# Design review: a nanobody against a Rhodothermales DUF2489 domain-containing protein

The target is a DUF2489 domain-containing protein from Rhodothermales.

Target sequence: MDSVTERARRAESVAVAQAVLLGDLDAVRGAWGLSRLRHDWEAEDDPDFLFMSGVASETDGFPLGPERSHWHPSALARNDAELAEVIAWWDASVREACRRIVDRYGPTVLGPVAR

Starting nanobody sequence: QVQLQESGGGLVQAGGSLRLSCAASGRTSSTYLVGWFRQAPGTEREFVAAIFLRSGFTYYADSVKGRFTISIDKAKNTVYLQMNSLKPEDTAVYYCAANGKPRHPYDYDYWGQGTQVTVSS

Co-folded model of the target and the binder:
């Protein structure tokens, strides 16, 4: 494994997980990000990252990126209301997995994230 | 409440195959994850495989990857574990388990009573 790639994946994964814990990124977008970051380093079979891949698969029908511009505004509004309910549904479990990811891969510091 | 009933266990020679079933009944609408676990005498229960029920996303313990396949028949509320290339070390009581609302990612709320799988050499 390329040590530069591993350090970059580790740093980015911790940043995504911290953003979820701080409320700067919702649980669904966080799960999508961590699902993509699992590959090609030691997190490939990490149970918390695998959980994120499961959540990403459960939520893969929502338009979260540039494809949103192809939706009518009223359809997008209904989709976003449904998405808010789905985020609330997954929030607690995704946040707990994020906490474990930060603890496992983050820098050796005590208590960097509240909650 | 969710009730889980395993079936399909039995005696099989090494290299053989078995298919386990986990039939779910009761209030299954909030169940999102089903897993298979196994326990050999004198050991702790260990994870085998899991499936997310909406998407069909699956994952496996390293010891069974490539040999076991978990799947779902949503119409029958039944999860299957297809076990191929069985080895004597796969001998165990196999349990299915289901998670309720996603409060904790690894807490399984409901468990079946188990079905014995014995692989002879």
């Amino acid at each position: 494994m390329d040590s530069v790639t591993e350090r970059a994946r580790r740093a980015e994964s911790v940043a995504v997980a911290q953003a979820v814990l701080l409320g700067d990124l919702d649980a669904v977008r966080g799960a999508w990000g961590l699902s993509r970051l699992r590959h090609d380093w030691e997190a490939e079979d990490d149970p918390d990252f695998l959980f994120m891949s499961g959540v990403a698969s459960e939520t893969d029908g929502f338009p979260l990126g540039p494809e949103r511009s192809h939706w009518h505004p009223s359809a997008l509004a209904r989709n976003d209301a449904e998405l808010a309910e789905v985020i609330a549904w997954w929030d607690a479990s995704v946040r707990e997995a994020c906490r474990r990811i930060v603890d496992r891969y983050g820098p050796t510091v005590l208590g960097p994230v509240a909650r | 409440q969710v009730q889980l009933q395993e079936s399909g266990g039995g005696l099989v020679q090494a290299g053989g195959s078995l298919r386990l079933s986990c039939a779910a009944s009761g209030r299954t609408s909030s169940t999102y994850l089903v897993g298979w676990f196994r326990q050999a005498p004198g050991t702790e229960r260990e994870f085998v495989a899991a499936i997310f029920l909406r998407s069909g996303f699956t994952y496996y313990a390293d010891s069974v990857k490539g040999r076991f396949t978990i799947s779902i028949d949503k119409a029958k509320n039944t999860v299957y574990l297809q076990m191929n290339s069985l080895k004597p070390e796969d001998t165990a009581v196999y349990y299915c388990a289901a998670n309720g609302k996603p409060r904790h990612p690894y807490d399984y709320d409901y468990w079946g009573q188990g079905t014995q799988v014995t692989v002879s050499s």

All structures and binding outcomes here are computed predictions, not measurements.

## CDR1, CDR2 and the target helix around Glu58

Following p.Leu33Ile and p.Phe52Tyr in the binder, the predicted complex is less stable. Originally, Phe52 in CDR2 rests against target Phe51, Gly54, Glu58 and Trp90, while Leu33 in CDR1 makes no lasting contact. The variant cannot be placed reliably, so neither mutation can be singled out, and the starting design remains the baseline.

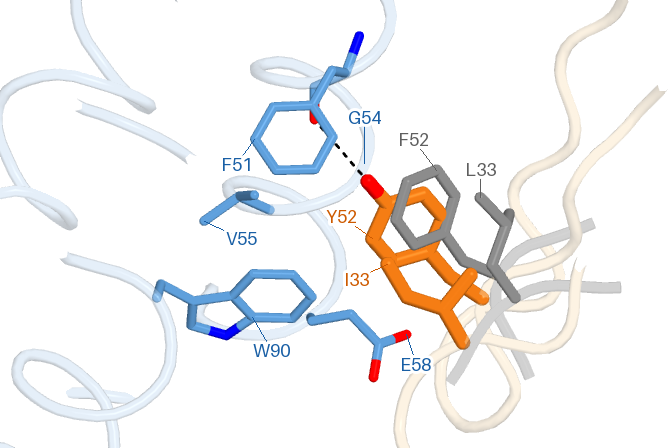
Binder p.Phe52Tyr and p.Leu33Ile near target Phe51, Glu58 and Trp90, with old side chains gray, new ones orange and target residues blue. Each close-up shows one of several predicted models, with close polar atoms joined by dashes; a bond that most other predictions lack is treated as absent in the text.

For p.Thr31Leu with p.Ser55Gly, predicted binding improves. Binder position 31 has no consistent contact either way. Gly55 keeps the backbone hydrogen bond to target Glu58 but gives up serine's other bond to it and its packing against target Ser57 and Glu58. CDR3 also loses packing against target Asp48, Ser93 and Arg100. These losses do not explain the gain, though glycine may ease the CDR2 turn. Both mutations enter the baseline.

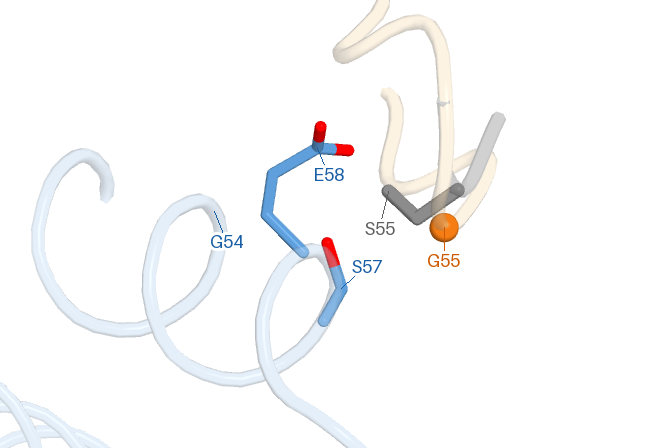
Binder p.Ser55Gly beside target Gly54, Ser57 and Glu58.

Combining p.Leu53Ile and p.Gly56Thr probably impairs binding, according to the model. Before and after, both positions only graze target Glu58, and position 56 also Ser57. Binder Gly55 gains a backbone hydrogen bond to target Ser57, while binder His104 loses its packing against target Glu96, possibly a poor trade.

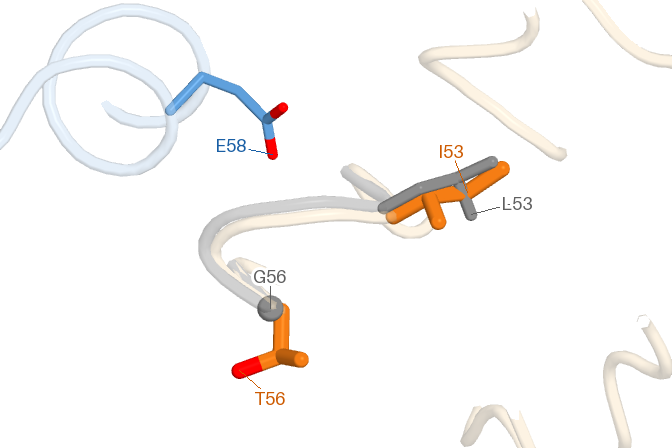
Binder p.Gly56Thr and p.Leu53Ile beside target Glu58.

Relative to the baseline, p.Phe52Pro with p.Tyr106Ser is predicted to strongly disfavor complex formation. Binder Phe52 covers target Phe51, Gly54 and Glu58, and binder Tyr106 lies against target Pro47 and hydrogen-bonds to its backbone. No dependable arrangement emerges for the variant, plausibly because two separate patches lose an aromatic ring at once.

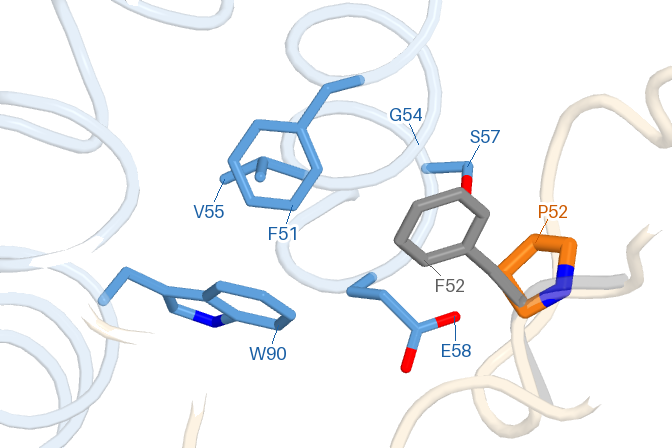
Binder p.Phe52Pro, overlaid on the baseline pose, near target Phe51, Gly54 and Glu58.

With p.Leu53Arg and p.Gly56Leu introduced, predicted affinity falls. Despite its complementary charge, Arg53 only skims target Glu58, as leucine does. Position 56 shifts its faint contact from target Ser57 and Glu58 to Ser57 and Asp60. Binder Arg54 gains a hydrogen bond to the target Ser57 backbone and a salt bridge with Asp60, so the contacts leave the decline unexplained.

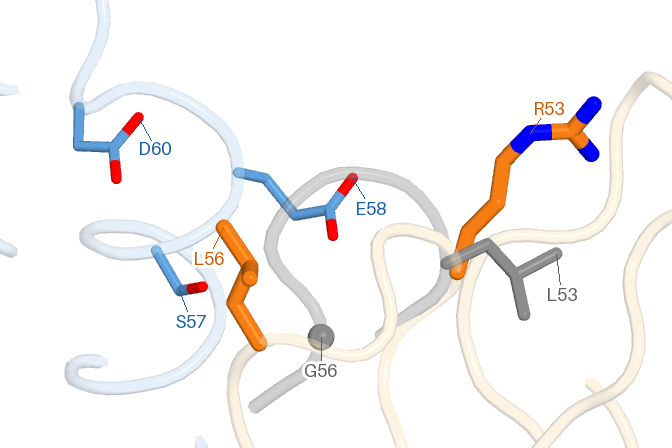
Binder p.Gly56Leu and p.Leu53Arg near target Ser57, Glu58 and Asp60.

The variant carrying p.Leu53Asn and p.Gly56Ser is computed to be highly detrimental. The replaced residues hardly reach target Ser57 and Glu58, yet the binder's placement becomes uncertain. They may matter more for the shape of CDR2 than for direct contact.

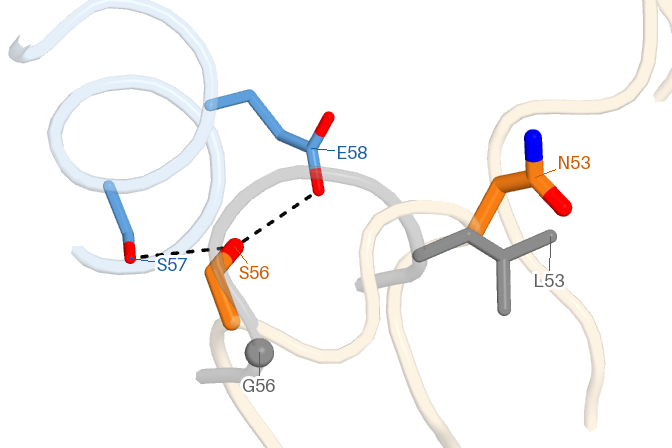
Binder p.Gly56Ser and p.Leu53Asn beside target Ser57 and Glu58.

## CDR2 and CDR3 across the target helices

Following p.Gly55Phe and p.Gly100Ile, the modelled complex is far less stable. In the baseline, Gly55 bonds through its backbone to target Glu58, and Gly100 brushes target Trp89. The variant has no reliable placement; bulky side chains may crowd or reshape either loop.

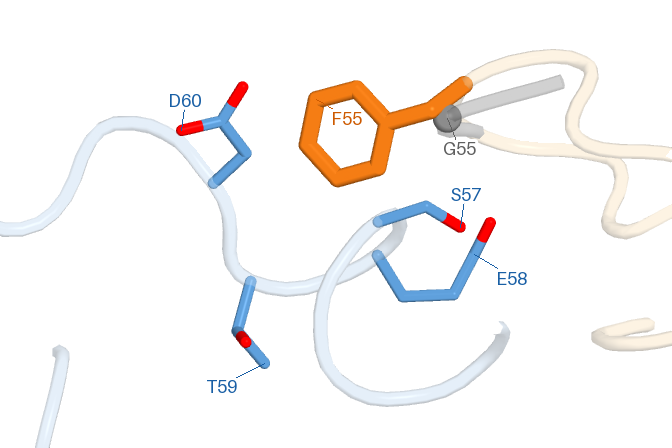
Binder p.Gly55Phe, overlaid on the baseline pose, near target Ser57, Glu58 and Asp60.

For p.Phe52Tyr with p.Gly100Ser, predicted binding improves. Tyr52 stays against target Gly54 and Glu58 but leaves Phe51, and Ser100 remains marginal to target Trp89. Binder Gly55 and Phe57 gain backbone hydrogen bonds to target Ser57, which may seat CDR2 better, although binder His104 loses its packing against target Glu96. Both mutations are carried forward. Tyrosine can evidently fit at 52, so its earlier setback may reflect p.Leu33Ile or the different background.

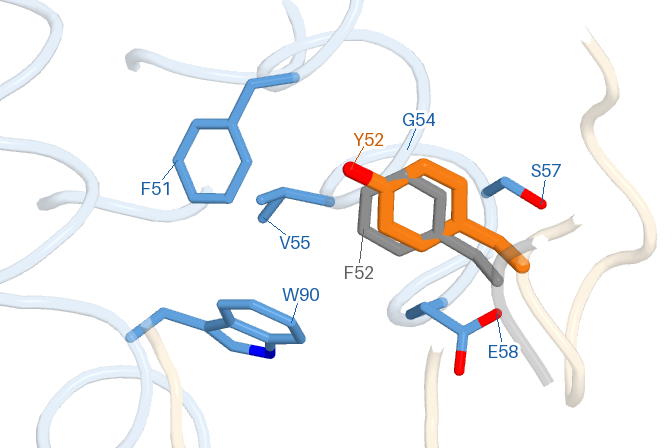
Binder p.Phe52Tyr among target Phe51, Gly54, Ser57 and Glu58.

Pairing p.Tyr59Pro with p.Tyr106Phe is expected to impair binding. Position 59 still meets target Leu50, and position 106 still meets target Pro47, so the contacts offer no clear cause. Proline may strain the strand leaving CDR2, or the missing hydroxyl at 106 may matter.

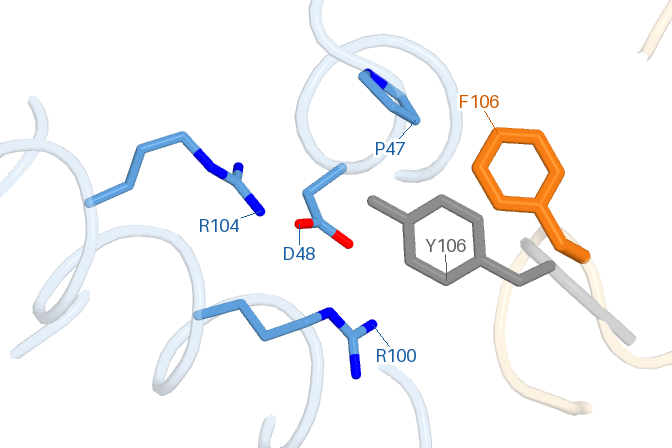
Binder p.Tyr106Phe near target Pro47, Asp48 and Arg100.

Against the baseline, p.Leu53Gly with p.Gly55Gln seems to strongly disfavor the modelled complex. Leu53 is peripheral to target Glu58, whereas the Gly55 backbone bonds to target Ser57 and Glu58. The variant's position is unresolved, perhaps because moving the glycine along the loop disturbs the turn that presents those bonds.

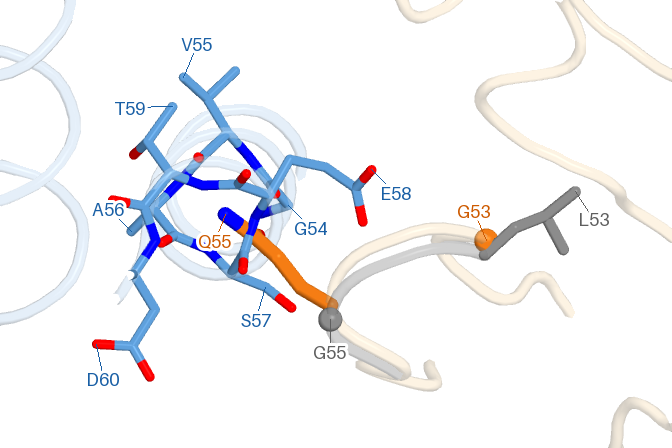
Binder p.Gly55Gln and p.Leu53Gly, overlaid on the baseline pose, along target Gly54 to Asp60.

## The hydrophobic patch at target Leu50 and Phe51

With p.Tyr59Arg and p.Pro105Ser introduced, predicted affinity falls sharply. Binder Tyr59 and Pro105 sit against target Leu50 and Phe51, respectively, and the variant yields no trustworthy complex. Charged or polar replacements probably suit these nonpolar partners poorly.

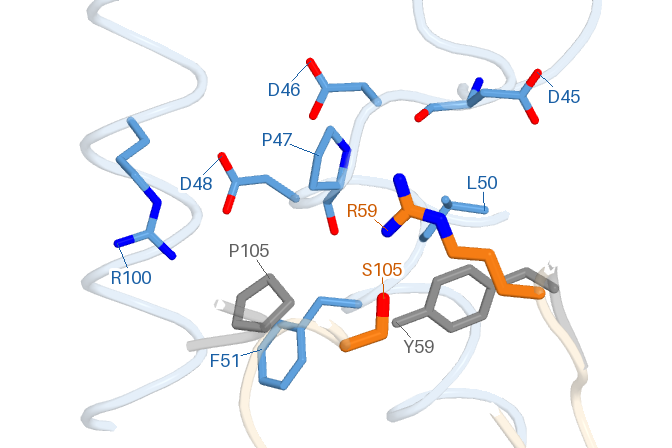
Binder p.Tyr59Arg and p.Pro105Ser, overlaid on the baseline pose, near target Pro47, Leu50 and Phe51.

The computed verdict on p.Phe57Arg with p.Ser100Asp is strongly detrimental. Binder Phe57 spans target Leu50, Ser53 and Gly54 and makes a backbone bond to Ser57, while binder Ser100 just reaches target Trp89. The variant cannot be positioned with confidence. Losing the flat ring may be responsible, as may placing a charge near the tryptophan.

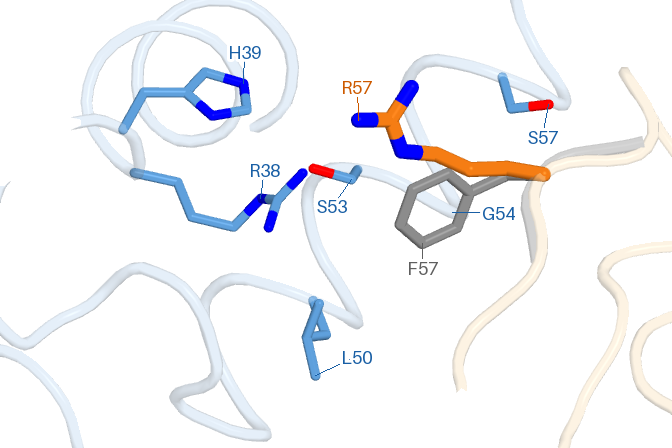
Binder p.Phe57Arg, overlaid on the baseline pose, near target Leu50, Ser53, Gly54 and Ser57.

## Around target Glu58, Trp90 and Glu96

Following p.Tyr52Arg and p.Leu53Gln, the predicted complex is much less stable. Tyr52 lies over target Gly54 and Glu58, with binder Leu53 at the fringe, and the variant finds no convincing fit. A helix glycine leaves a shallow surface that probably suits a ring better than a flexible, charged chain.

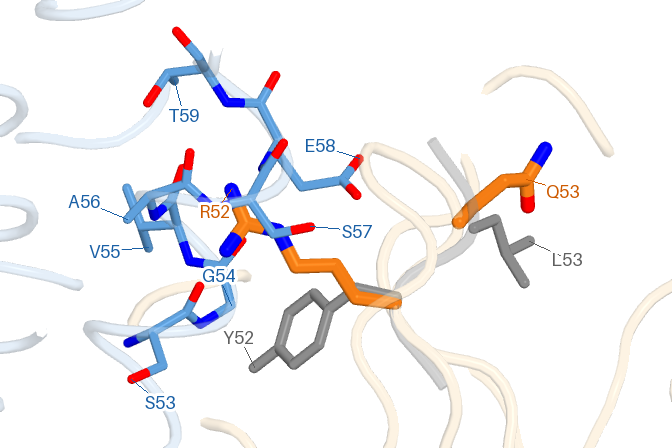
Binder p.Tyr52Arg and p.Leu53Gln, overlaid on the baseline pose, along target Ser53 to Thr59.

For p.Gly55Glu with p.Tyr59Arg, predicted binding worsens greatly. The baseline's Gly55 bonds to target Ser57 and Glu58, and its Tyr59 covers target Leu50; the variant's contacts are uncertain. Glutamate could distort the turn or repel target Glu58 and Asp60, but Arg59 also appears in an earlier large loss.

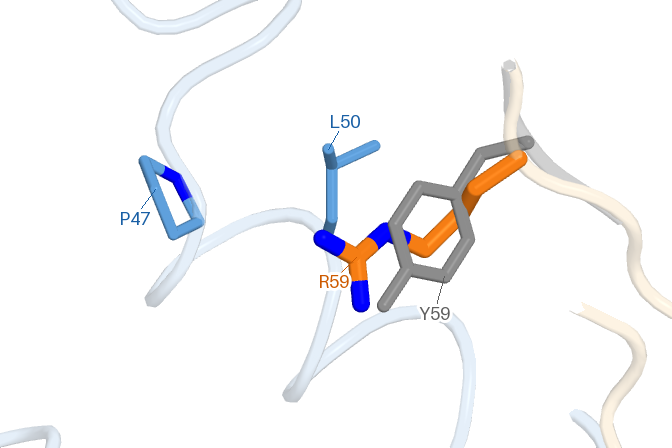
Binder p.Tyr59Arg, overlaid on the baseline pose, near target Pro47 and Leu50.

Together, p.Tyr52Phe and p.Arg103Ser make essentially no difference to predicted binding. Phe52 regains target Phe51 while keeping Gly54 and Glu58, and binder Phe57 loses its backbone bond to target Ser57. Position 103 stays peripheral, grazing target Ser93 and Glu96 instead of Phe51 and Ser93. Either ring appears workable at 52, and the baseline stays unchanged.

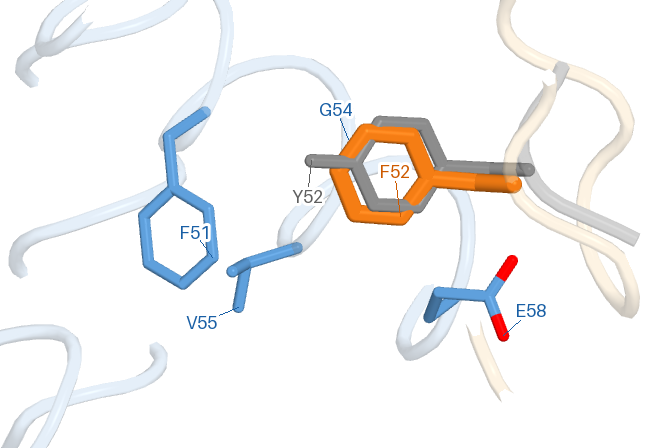
Binder p.Tyr52Phe beside target Phe51, Gly54 and Glu58.

Relative to the baseline, p.Gly55Leu with p.Gly56Tyr is predicted to disfavor the complex heavily. The glycines lie beside target Ser57 and Glu58, with Gly55 supplying backbone bonds. The variant lacks a credible bound arrangement, consistent with a turn that tolerates little bulk.

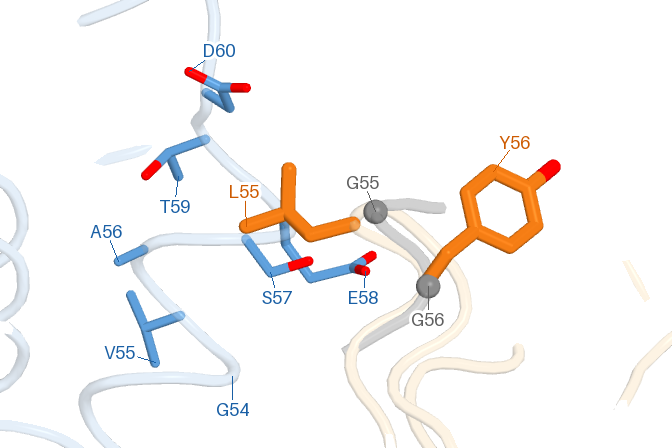
Binder p.Gly55Leu and p.Gly56Tyr, overlaid on the baseline pose, along target Gly54 to Asp60.

With p.Tyr32Val and p.Leu53Lys introduced, predicted affinity rises. Val32 keeps tyrosine's contact with target Trp90 and adds Glu58, which Lys53, like leucine, only brushes. In CDR3, Lys101 gains packing against target Trp89, and Arg103 meets target Ser93 and forms a salt bridge with Glu96. Binder Pro102 and Pro105 lose their packing against target Trp89 and Phe51, respectively. The smaller valine may let CDR3 resettle, and lysine may suit the acidic surroundings, but their effects cannot be separated. Both are kept.

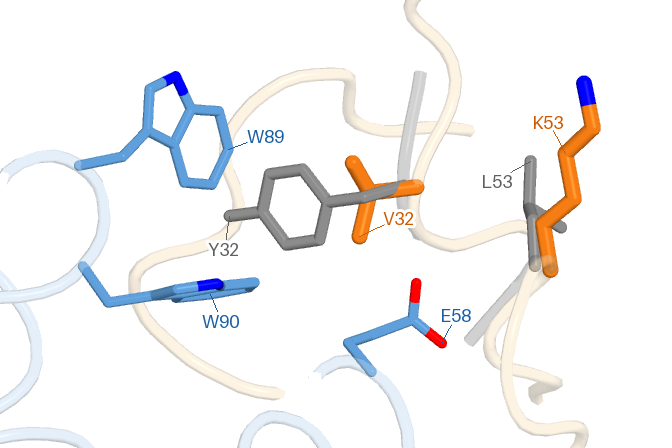
Binder p.Tyr32Val and p.Leu53Lys near target Glu58, Trp89 and Trp90.

## The whole interface

The best design carries p.Thr31Leu, p.Tyr32Val, p.Phe52Tyr, p.Leu53Lys, p.Ser55Gly and p.Gly100Ser. It is predicted to bind far better than the starting nanobody, with moderate confidence in the modelled interface.

Final sequence: QVQLQESGGGLVQAGGSLRLSCAASGRTSSLVLVGWFRQAPGTEREFVAAIYKRGGFTYYADSVKGRFTISIDKAKNTVYLQMNSLKPEDTAVYYCAANSKPRHPYDYDYWGQGTQVTVSS

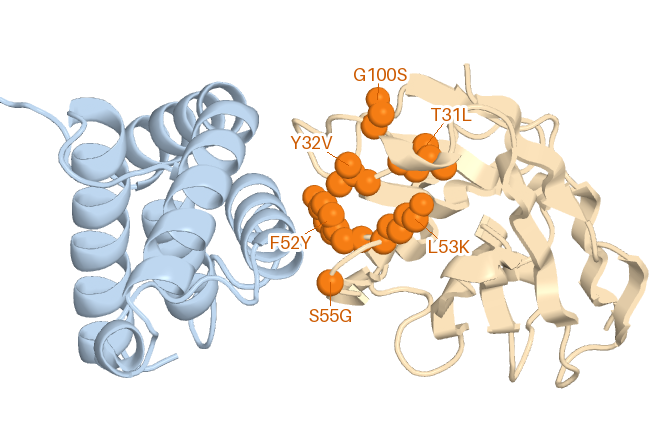
The final complex, with the target pale blue, the binder pale orange and side chains that differ from the start as orange spheres.

The predictions favor a CDR2 that lays aromatic rings along the target helix from Leu50 to Glu58: tyrosine or phenylalanine at binder position 52, phenylalanine at 57 and tyrosine at 59. Between them, binder Arg54, Gly55 and Gly56 offer backbone hydrogen bonds to target Ser57 and Glu58, with glycine preferred at both 55 and 56. Binder Val32, touching target Glu58 and Trp90, is favored in combination with binder Lys53.

In CDR3, the favored arrangement sets Lys101 and Pro102 against target Trp89 and Trp90, a positive Arg103 beside target Glu96, and the rings of Pro105 and Tyr106 against target Pro47. Framework Lys65 forms a salt bridge with target Asp45, although binder Asp62 leaves a like charge nearby.

The predictions argue against large side chains at binder position 55, replacing Gly56, and removing the aromatic rings at 52, 57, 59 or 106. Adding positive charge is not enough on this acidic surface, since every variant introducing arginine fares worse. All mutations come in pairs, so these single-position preferences remain inferences.